# A helical minibinder against an Alteromonas AlkB family protein

## The starting design and how it sits

The target is an alpha-ketoglutarate-dependent dioxygenase of the AlkB family from Alteromonas, and the binder is a 66-residue miniprotein. All structures and binding changes described here are computational predictions, not experimental observations.

Target sequence: MQSSFFDLQSNQLEPMILPMQDATVAYVPGWIASRRADDYYHHLTQSLSWSQDTIKLYGKEHLIPRLQAWYGDPQSTYRYSGMTLAPLPWEPVLDELKVLCSEYCENGFNAVLANWYQHGQHSMGMHSDDEPELGIKPIIASLSFGADRVFIFKHKKTKQQVKVTLTHGSLLIMSGETQRYWQHGINKTAKPIGGRLNLTFRRVSHDHTATNYR

Starting binder: MTREERREELRKQLARLRREQRREVVKLARTGSDAPGNDKSRQRYIKREIKRLNKKIRKVVRALEQ

This is the structural model for those sequences.
Amino acid sequence: MQSSFFDLQSNQLEPMILPMQDATVAYVPGWIASRRADDYYHHLTQSLSWSQDTIKLYGKEHLIPRLQAWYGDPQSTYRYSGMTLAPLPWEPVLDELKVLCSEYCENGFNAVLANWYQHGQHSMGMHSDDEPELGIKPIIASLSFGADRVFIFKHKKTKQQVKVTLTHGSLLIMSGETQRYWQHGINKTAKPIGGRLNLTFRRVSHDHTATNYR
Amino acid sequence: MTREERREELRKQLARLRREQRREVVKLARTGSDAPGNDKSRQRYIKREIKRLNKKIRKVVRALEQ
């Protein structure tokens, strides 16, 4: 028997390896038990320093269709859409989840991007987590809370799609060449769904001269 | 062995199997991210090990549910 409530609950469901060529993706449903996942969702949506940034499309500024918050170690700067983002200091509950993910993945995560999709019209366009600060073959841990959302992988070359529903308390681990060959995103839905919180843990290089070798 | 002693032994076995399962999941992620070379053959072996561990874990969980 594992010594913690999270370890016991996560051990009840088996990891699934997604059938994706040129990628390594494991999905662990129920990694956090629903009762605890409820507590995390309610706490984090109220405690994190959420913002909703703008992007420029066709000469006009538009709000991105989600809220975001960026936390991490002091030296874990990150370039996003041409901007350098300085992380906020770890919030205690985020720090707890960072430790749990780092221990599970045996990877020293030092930063997290939180995304909050408040309703079905919130979304994430197709992209890869391929910023140079993440390295060439990053290991990325993605925790999901709240409403189910369909997560879409699309191969950059063959255009093959693989879909997985990211459920409450689930862990998705992306590794290997996933970011090189695949994009991912979440489409809008007209279904009346509740909010979804995603925590994407990363290891960001604290050496600003680091380069992406690919 | 008493019923409670058997259940405690099953819980210990489950904990060991879950640790092995986690190590294989991590190995798969690391093989994809760290190692050059013939990653596909090693990945295939690790995927088989995860399936084997999943089967063992399902058996222990069923025994604990009885």
């Amino acid at each position: 028997m594992q010594s913690s409530f999270f370890d016991l609950q996560s051990n009840q469901l088996e990891p699934m390896i997604l059938p994706m060529q040129d990628a390594t993706v494991a999905y662990v449903p129920g990694w956090i038990a629903s009762r605890r996942a409820d507590d995390y969702y309610h706490h984090l949506t109220q405690s994190l320093s959420w913002s909703q940034d703008t992007i420029k499309l066709y000469g006009k500024e538009h709000l991105i269709p989600r809220l975001q918050a960026w936390y991490g170690d002091p030296q874990s700067t990150y370039r996003y859409s041409g901007m350098t983002l300085a992380p906020l200091p770890w919030e205690p509950v985020l720090d707890e989840l960072k430790v749990l993910c780092s221990e599970y993945c045996e990877n020293g995560f030092n930063a997290v991007l939180a995304n909050w999709y408040q309703h079905g019209q919130h979304s994430m366009g197709m992209h890869s987590d391929d910023e140079p600060e993440l390295g060439i073959k990053p290991i990325i841990a993605s925790l999901s809370f709240g409403a189910d959302r369909v997560f879409i992988f699309k191969h950059k070359k063959t255009k093959q799609q693989v879909k997985v529903t990211l459920t409450h308390g689930s862990l998705l681990i992306m590794s290997g060449e996933t970011q090189r060959y695949w994009q991912h995103g979440i489409n809008k839905t007209a279904k009346p769904i509740g909010g979804r919180l995603n925590l994407t843990f990363r290891r960001v290089s604290h050496d600003h001269t680091a380069t992406n070798y690919r | 062995m008493t019923r409670e002693e058997r259940r405690e032994e099953l819980r210990k076995q489950l904990a060991r199997l879950r640790r092995e399962q986690r190590r294989e999941v991590v190995k798969l992620a690391r093989t994809g991210s760290d190692a050059p070379g013939n990653d596909k053959s090693r990945q295939r072996y690790i995927k088989r090990e995860i399936k084997r561990l999943n089967k063992k874990i399902r058996k222990v969980v069923r025994a604990l549910e009885q």

Two binder helices meet the target. On helix 1, Gln21 and Val25 rest on the target's Pro15, and Leu28 on its Ile17 and Thr24. The binder's Arg22, Val26 and Arg30 engage the target from Glu103 to Asn107, with Arg22 forming a salt bridge to Glu106. Its Ser33 hydrogen-bonds to the target backbone at Lys137 and Gly176. On helix 2, Lys47 and Ile50 lie against the target's Ile17, while Asn54 and Arg58 meet its Glu14.

Each mutant is built on the parent, the best design up to that point, and compared with it. All changes are in the binder.

## Around the target's Ile17, Thr24 and Ile139

The mutant combining leucine 28 to valine with lysine 47 to phenylalanine is predicted to bind far more weakly than the parent. Both original side chains touch the target's Ile17, and Leu28 also reaches Thr24. The mutant cannot be placed reliably, so its contacts are unknown. Disturbed packing around Ile17 is a plausible cause, but neither change can be blamed alone.

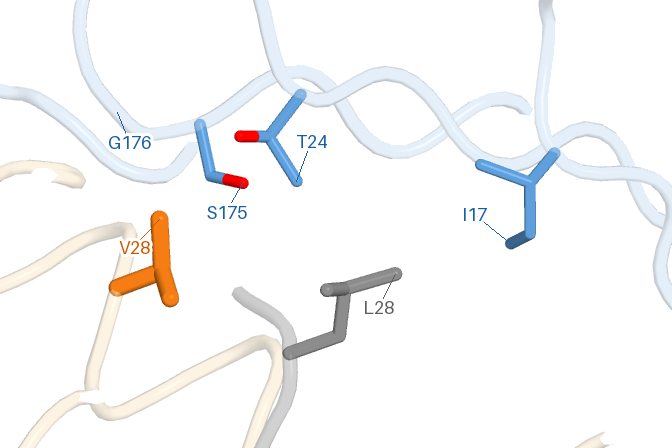
Leucine 28 to valine, overlaid on the parent's pose near the target's Ile17, Thr24, Ser175 and Gly176, with the old side chain gray, the new one orange and target residues blue. Each close-up shows one of several predicted models, with close polar atoms joined by dashes; the text goes by what most predictions agree on, which may be fewer bonds.

Alanine 29 to isoleucine seems, in the model, to help binding greatly. Alanine only grazes the target's Thr24, Ile139, Ser175 and Gly176, whereas isoleucine settles against Ile139, Ile173 and Ser175. The larger nonpolar side chain probably fills an underused hydrophobic patch. This apparently outweighs the loss of Arg22's hydrogen bond to the target's Tyr104 backbone and of Ser33's packing against its Lys137. The mutant becomes the parent.

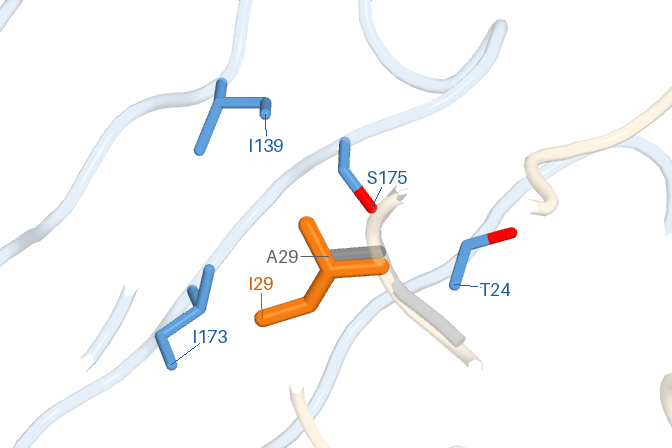
Alanine 29 to isoleucine, with the target's Thr24, Ile139, Ile173 and Ser175.

## Helix 1 and the target's N-terminal segment

With arginine 18 to tryptophan and glutamine 21 to leucine, the binder is expected to hold the target less avidly than the parent. Arg18 lies against the target's Leu13 and hydrogen-bonds to its backbone; tryptophan instead contacts Phe6, Ser10 and Pro15. Leu21 keeps glutamine's contact with the target's Pro15. The new aromatic packing may not repay the lost hydrogen bond, though the changes are not separated.

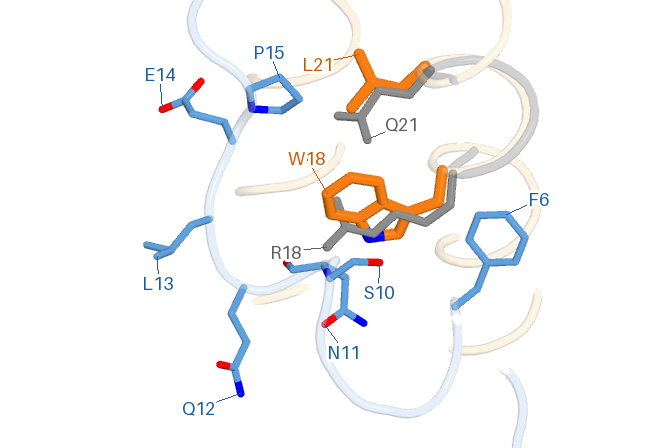
Arginine 18 to tryptophan and glutamine 21 to leucine, with the target's Phe6 and Ser10 through Pro15.

Arginine 11 to phenylalanine, together with isoleucine 29 to threonine, is predicted to weaken binding. Arg11 touches the target's Phe5, but phenylalanine finds no lasting partner. Thr29 keeps the target's Ile139 and Ser175 and loses Ile173, as might be expected of a shorter, more polar side chain. Either loss could matter, and Arg22's restored bond to the target's Tyr104 does not compensate.

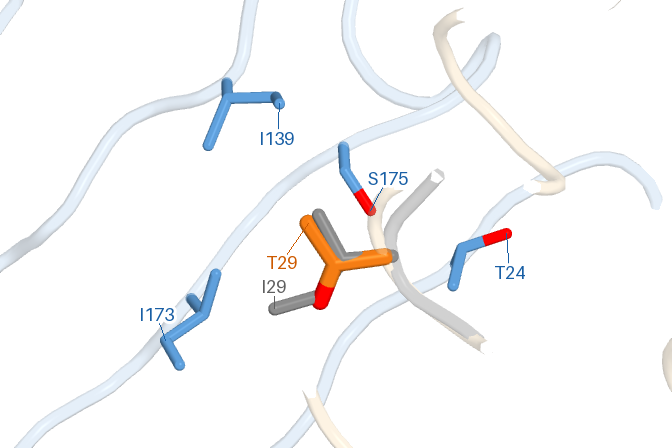
Isoleucine 29 to threonine, with the target's Thr24, Ile139, Ile173 and Ser175.

The mutant pairing arginine 11 to leucine with arginine 18 to glutamine is expected to bind far more weakly than the parent. Leu11 loses the target's Phe5, and Gln18 only brushes its Leu13, without the backbone hydrogen bond. Both replacements are shorter and uncharged, suggesting that reach or positive charge matters along this segment.

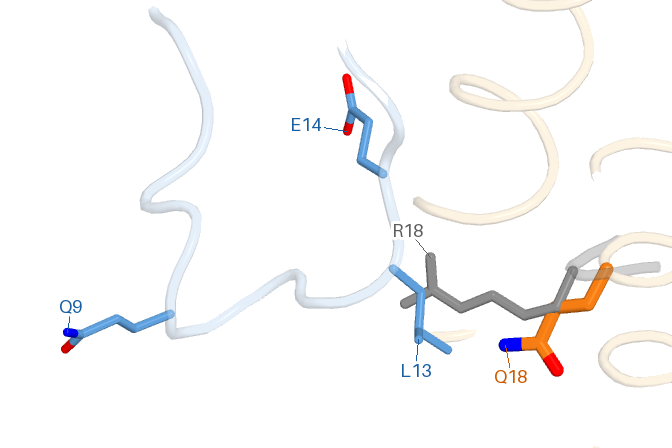
Arginine 18 to glutamine, with the target's Gln9, Leu13 and Glu14.

Arginine 7 to tyrosine plus arginine 11 to glutamate appears, by prediction, to hurt binding severely. The parent's arginines lie against the target's Phe6 and Phe5, respectively, an arrangement that suits a flat, positively charged guanidinium group. No dependable binding geometry emerges for the mutant. Every replacement of Arg11 accompanies a predicted loss, but always alongside another change.

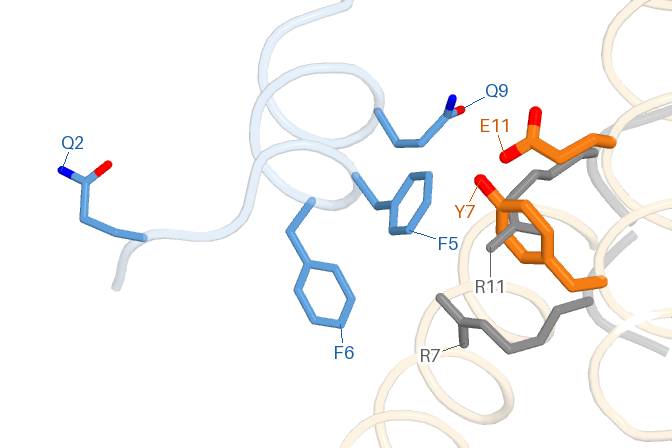
Arginine 7 to tyrosine and arginine 11 to glutamate, with the target's Gln2, Phe5, Phe6 and Gln9.

## Helix 2 beside the target's Ile17 and Glu14

The binder with lysine 47 to arginine is computed to bind less avidly than the parent. Both side chains are positive and both rest on the target's Ile17, and Arg22 even regains its bond to the target's Tyr104 backbone. The contacts do not explain the decline.

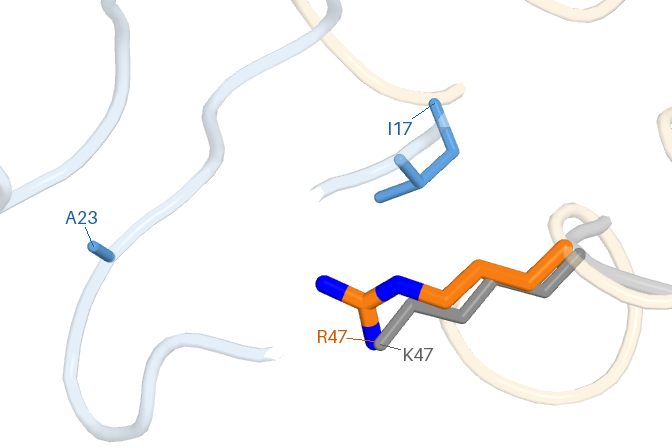
Lysine 47 to arginine, with the target's Ile17 and Ala23.

Arginine 58 to tryptophan with glutamate 65 to methionine greatly weakens predicted binding. In the parent, Arg58 forms a salt bridge with the target's Glu14, while Glu65 scarcely reaches its Phe6. The mutant's placement is too uncertain to show new contacts. Tryptophan cannot supply the salt bridge, which is a possible explanation, although methionine may also contribute.

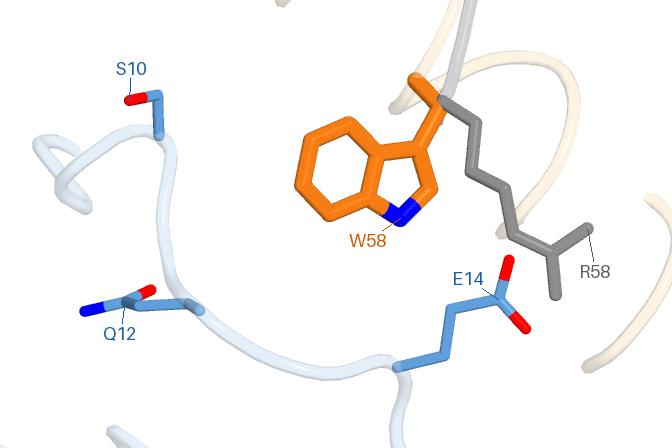
Arginine 58 to tryptophan, with the target's Ser10, Gln12 and Glu14.

## The binding face of helix 1 and the start of helix 2

The mutant carrying glutamine 21 to leucine and glycine 32 to alanine is predicted to bind more strongly than the parent. Leu21 adds the target's Glu14 to the existing Pro15 contact. Gly32 only skims the target's Thr24 and Gly176, whereas alanine's methyl group sits against Thr24; alanine also generally stabilizes helices.

Elsewhere, the binder's Arg18 gains a salt bridge to the target's Glu14, and its Ser33 and Gly37 gain contacts with Lys137. Arg22's salt bridge to the target's Glu106 disappears, as does the packing of Lys47 against Ile17 and Asn54 against Glu14. Leu21 also appears in an earlier mutant predicted to bind less well, so credit belongs only to the pair. Both changes enter the parent.

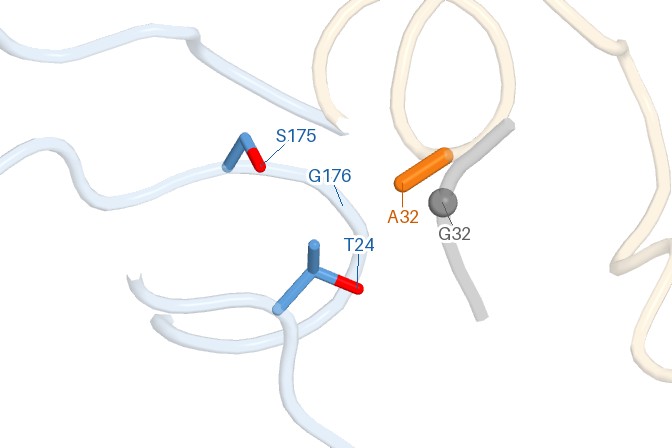
Glycine 32 to alanine, with the target's Thr24, Ser175 and Gly176.

Serine 41 to alanine seems not to matter for predicted binding. Neither side chain keeps any contact with the target, so the hydroxyl group is probably dispensable. The parent retains serine.

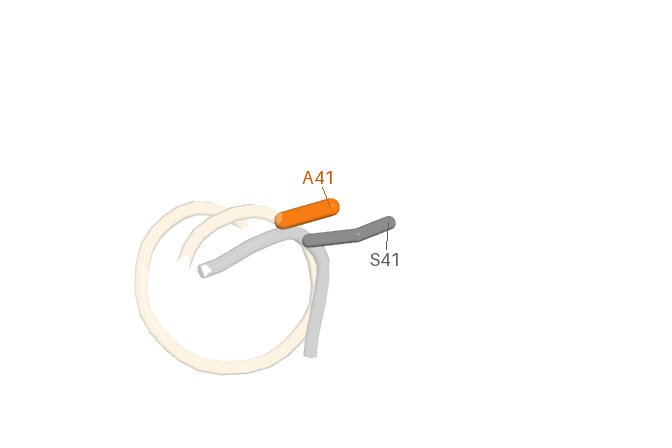
Serine 41 to alanine, with no target residue near enough to be drawn.

With arginine 22 to phenylalanine, the binder is expected to bind less avidly than the parent. Both residues lie against the target's Tyr104, but only arginine hydrogen-bonds to the backbone of its Glu103. This site at the end of a target helix appears to favor a hydrogen-bond donor over a plain aromatic ring.

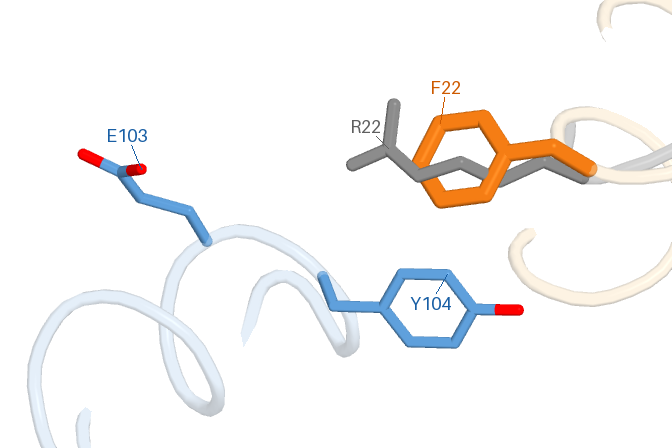
Arginine 22 to phenylalanine, with the target's Glu103 and Tyr104.

## Helix 2 and the target's Ala23 and Thr24

Lysine 47 to arginine, made now in the parent containing Leu21 and Ala32, leaves predicted binding about the same. Lysine here only grazes the target's Ile17 and Ala23, while arginine hydrogen-bonds to the Ala23 backbone and to Thr24. The binder's Gly37 loses its backbone bond to the target's Lys137, perhaps offsetting the gain. The change is not kept.

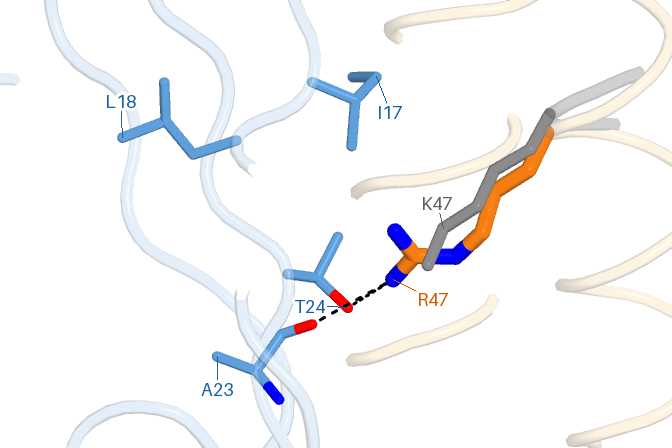
Lysine 47 to arginine, with the target's Ile17, Leu18, Ala23 and Thr24.

The mutant joining lysine 47 to arginine with valine 61 to isoleucine shows computed binding on par with the parent. Arg47 again bonds to the target's Ala23 and Thr24. Ile61 just reaches the target's Glu14, where valine has no steady contact. Exposed hydrogen bonds compete with water, which may explain why they bring no evident benefit.

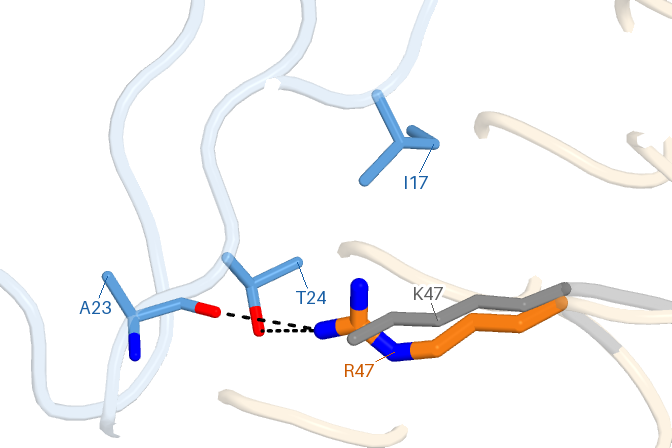
Lysine 47 to arginine, with the target's Ile17, Ala23 and Thr24.

Arginine 42 to lysine appears to make no difference to modelled binding. The charge is preserved, and neither residue engages the target persistently. A hydrogen bond appears between the binder's Asn54 and the target's Gln12, with no apparent effect.

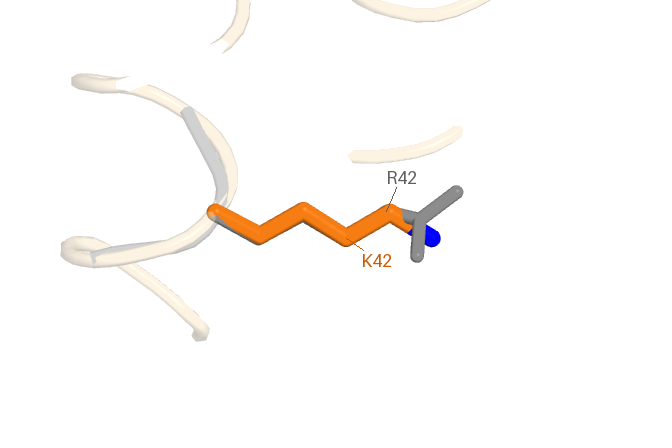
Arginine 42 to lysine, with no target residue within drawing range.

The binder with lysine 47 to arginine and glutamate 65 to alanine is expected to bind about as avidly as the parent. Arg47 bonds to the target's Ala23 backbone but not to Thr24, and position 65 stays clear of the target with either side chain. The parent is unchanged.

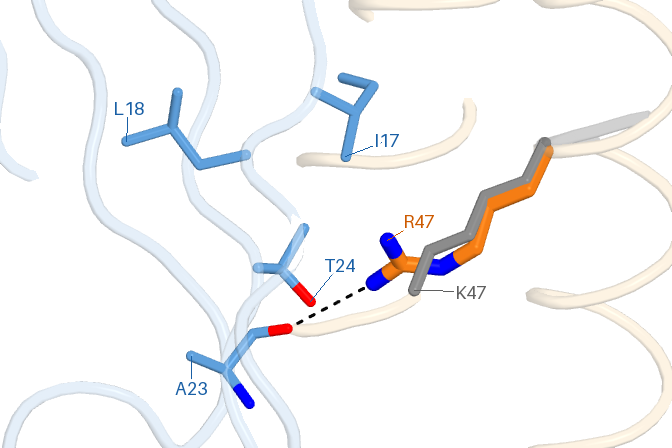
Lysine 47 to arginine, with the target's Ile17, Leu18, Ala23 and Thr24.

## The end of helix 1 and the target's Lys137 loop

Leucine 28 to valine with serine 33 to glycine is predicted to weaken binding sharply. The shorter valine keeps the target's Thr24 but loses Ile17. Glycine gives up serine's hydrogen bonds to the target backbone at Lys137 and Gly176, along with its packing against Lys137 and Ile139. The binder's Ala35 also loses its backbone bond to Lys137. Two anchors seem to loosen together, and their shares cannot be separated.

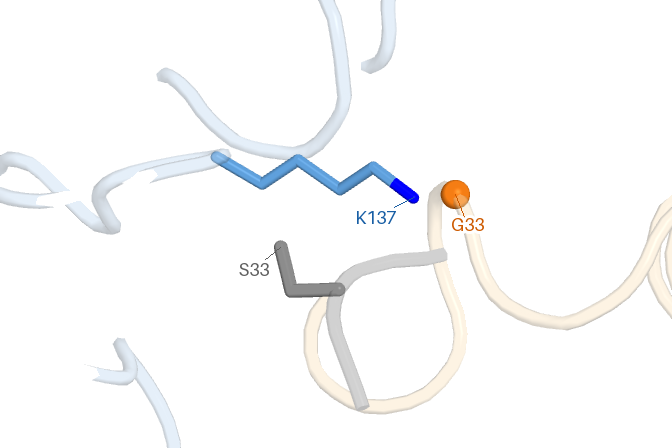
Serine 33 to glycine, with the parent overlaid on the mutant's pose beside the target's Lys137.

The alanine 32 to leucine mutant is expected to bind far more weakly than the parent. Alanine fits against the target's Thr24, whereas leucine leaves it and only brushes Lys137. The binder's Ser33 and Gln43 lose their hydrogen bonds to the target's Gly176 and Thr24, respectively, although Arg22 recovers its salt bridge to Glu106. Leucine is probably too bulky for this close approach and displaces the binder.

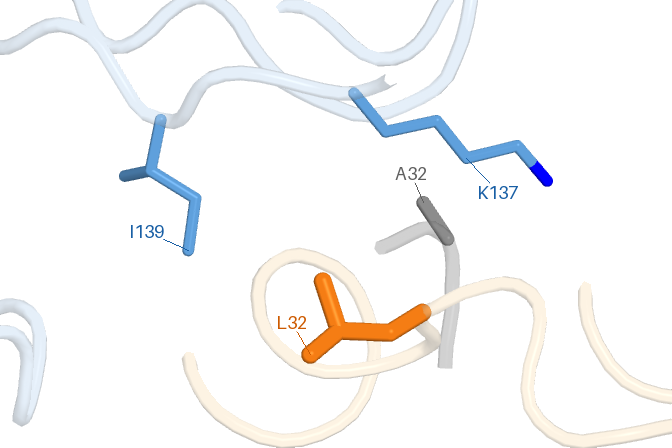
Alanine 32 to leucine, with the parent overlaid on the mutant's pose beside the target's Lys137 and Ile139.

## The complex as a whole

The best design carries glutamine 21 to leucine, alanine 29 to isoleucine and glycine 32 to alanine. Its interface is modelled with confidence, and it is predicted to bind far better than the starting design.

Final binder: MTREERREELRKQLARLRRELRREVVKLIRTASDAPGNDKSRQRYIKREIKRLNKKIRKVVRALEQ

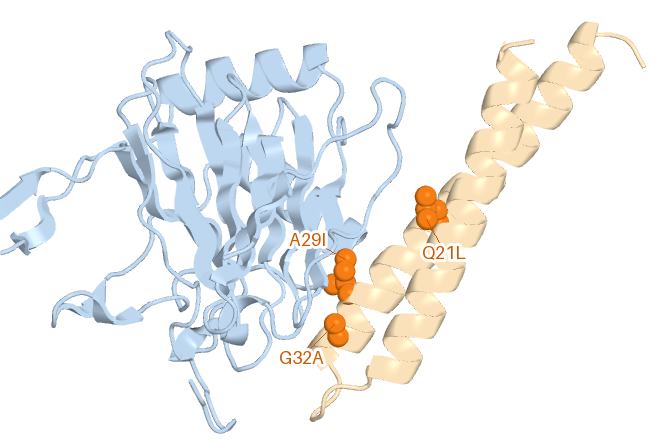
The final complex, with the target pale blue, the binder pale orange and side chains that differ from the start shown as orange spheres.

The predictions favor nonpolar side chains of well-matched size along helix 1. The clearest case is isoleucine at binder position 29, against the target's Ile139, Ile173 and Ser175. Leu21 and Val25 cover the target's Pro15, Leu28 and Ile50 meet its Ile17, and a small residue at 32 suits the tight approach to its Thr24.

Around this core, the predictions favor polar anchors: Ser33 for the target backbone at Lys137 and Gly176, Arg22 for the backbone at Glu103, and Arg18 for Glu14. The binder's loop adds hydrogen bonds to the target's Lys137 and Glu177. Binder positions 41 and 42 tolerate the conservative changes tried, and arginine at 47 offers no predicted gain.

The predictions argue against bulk at binder position 32 and against trading Arg22's hydrogen bond for an aromatic ring. On the weaker evidence of paired changes, they also disfavor shortening Leu28, removing the Ser33 side chain, or replacing the arginines at 7, 11, 18 and 58.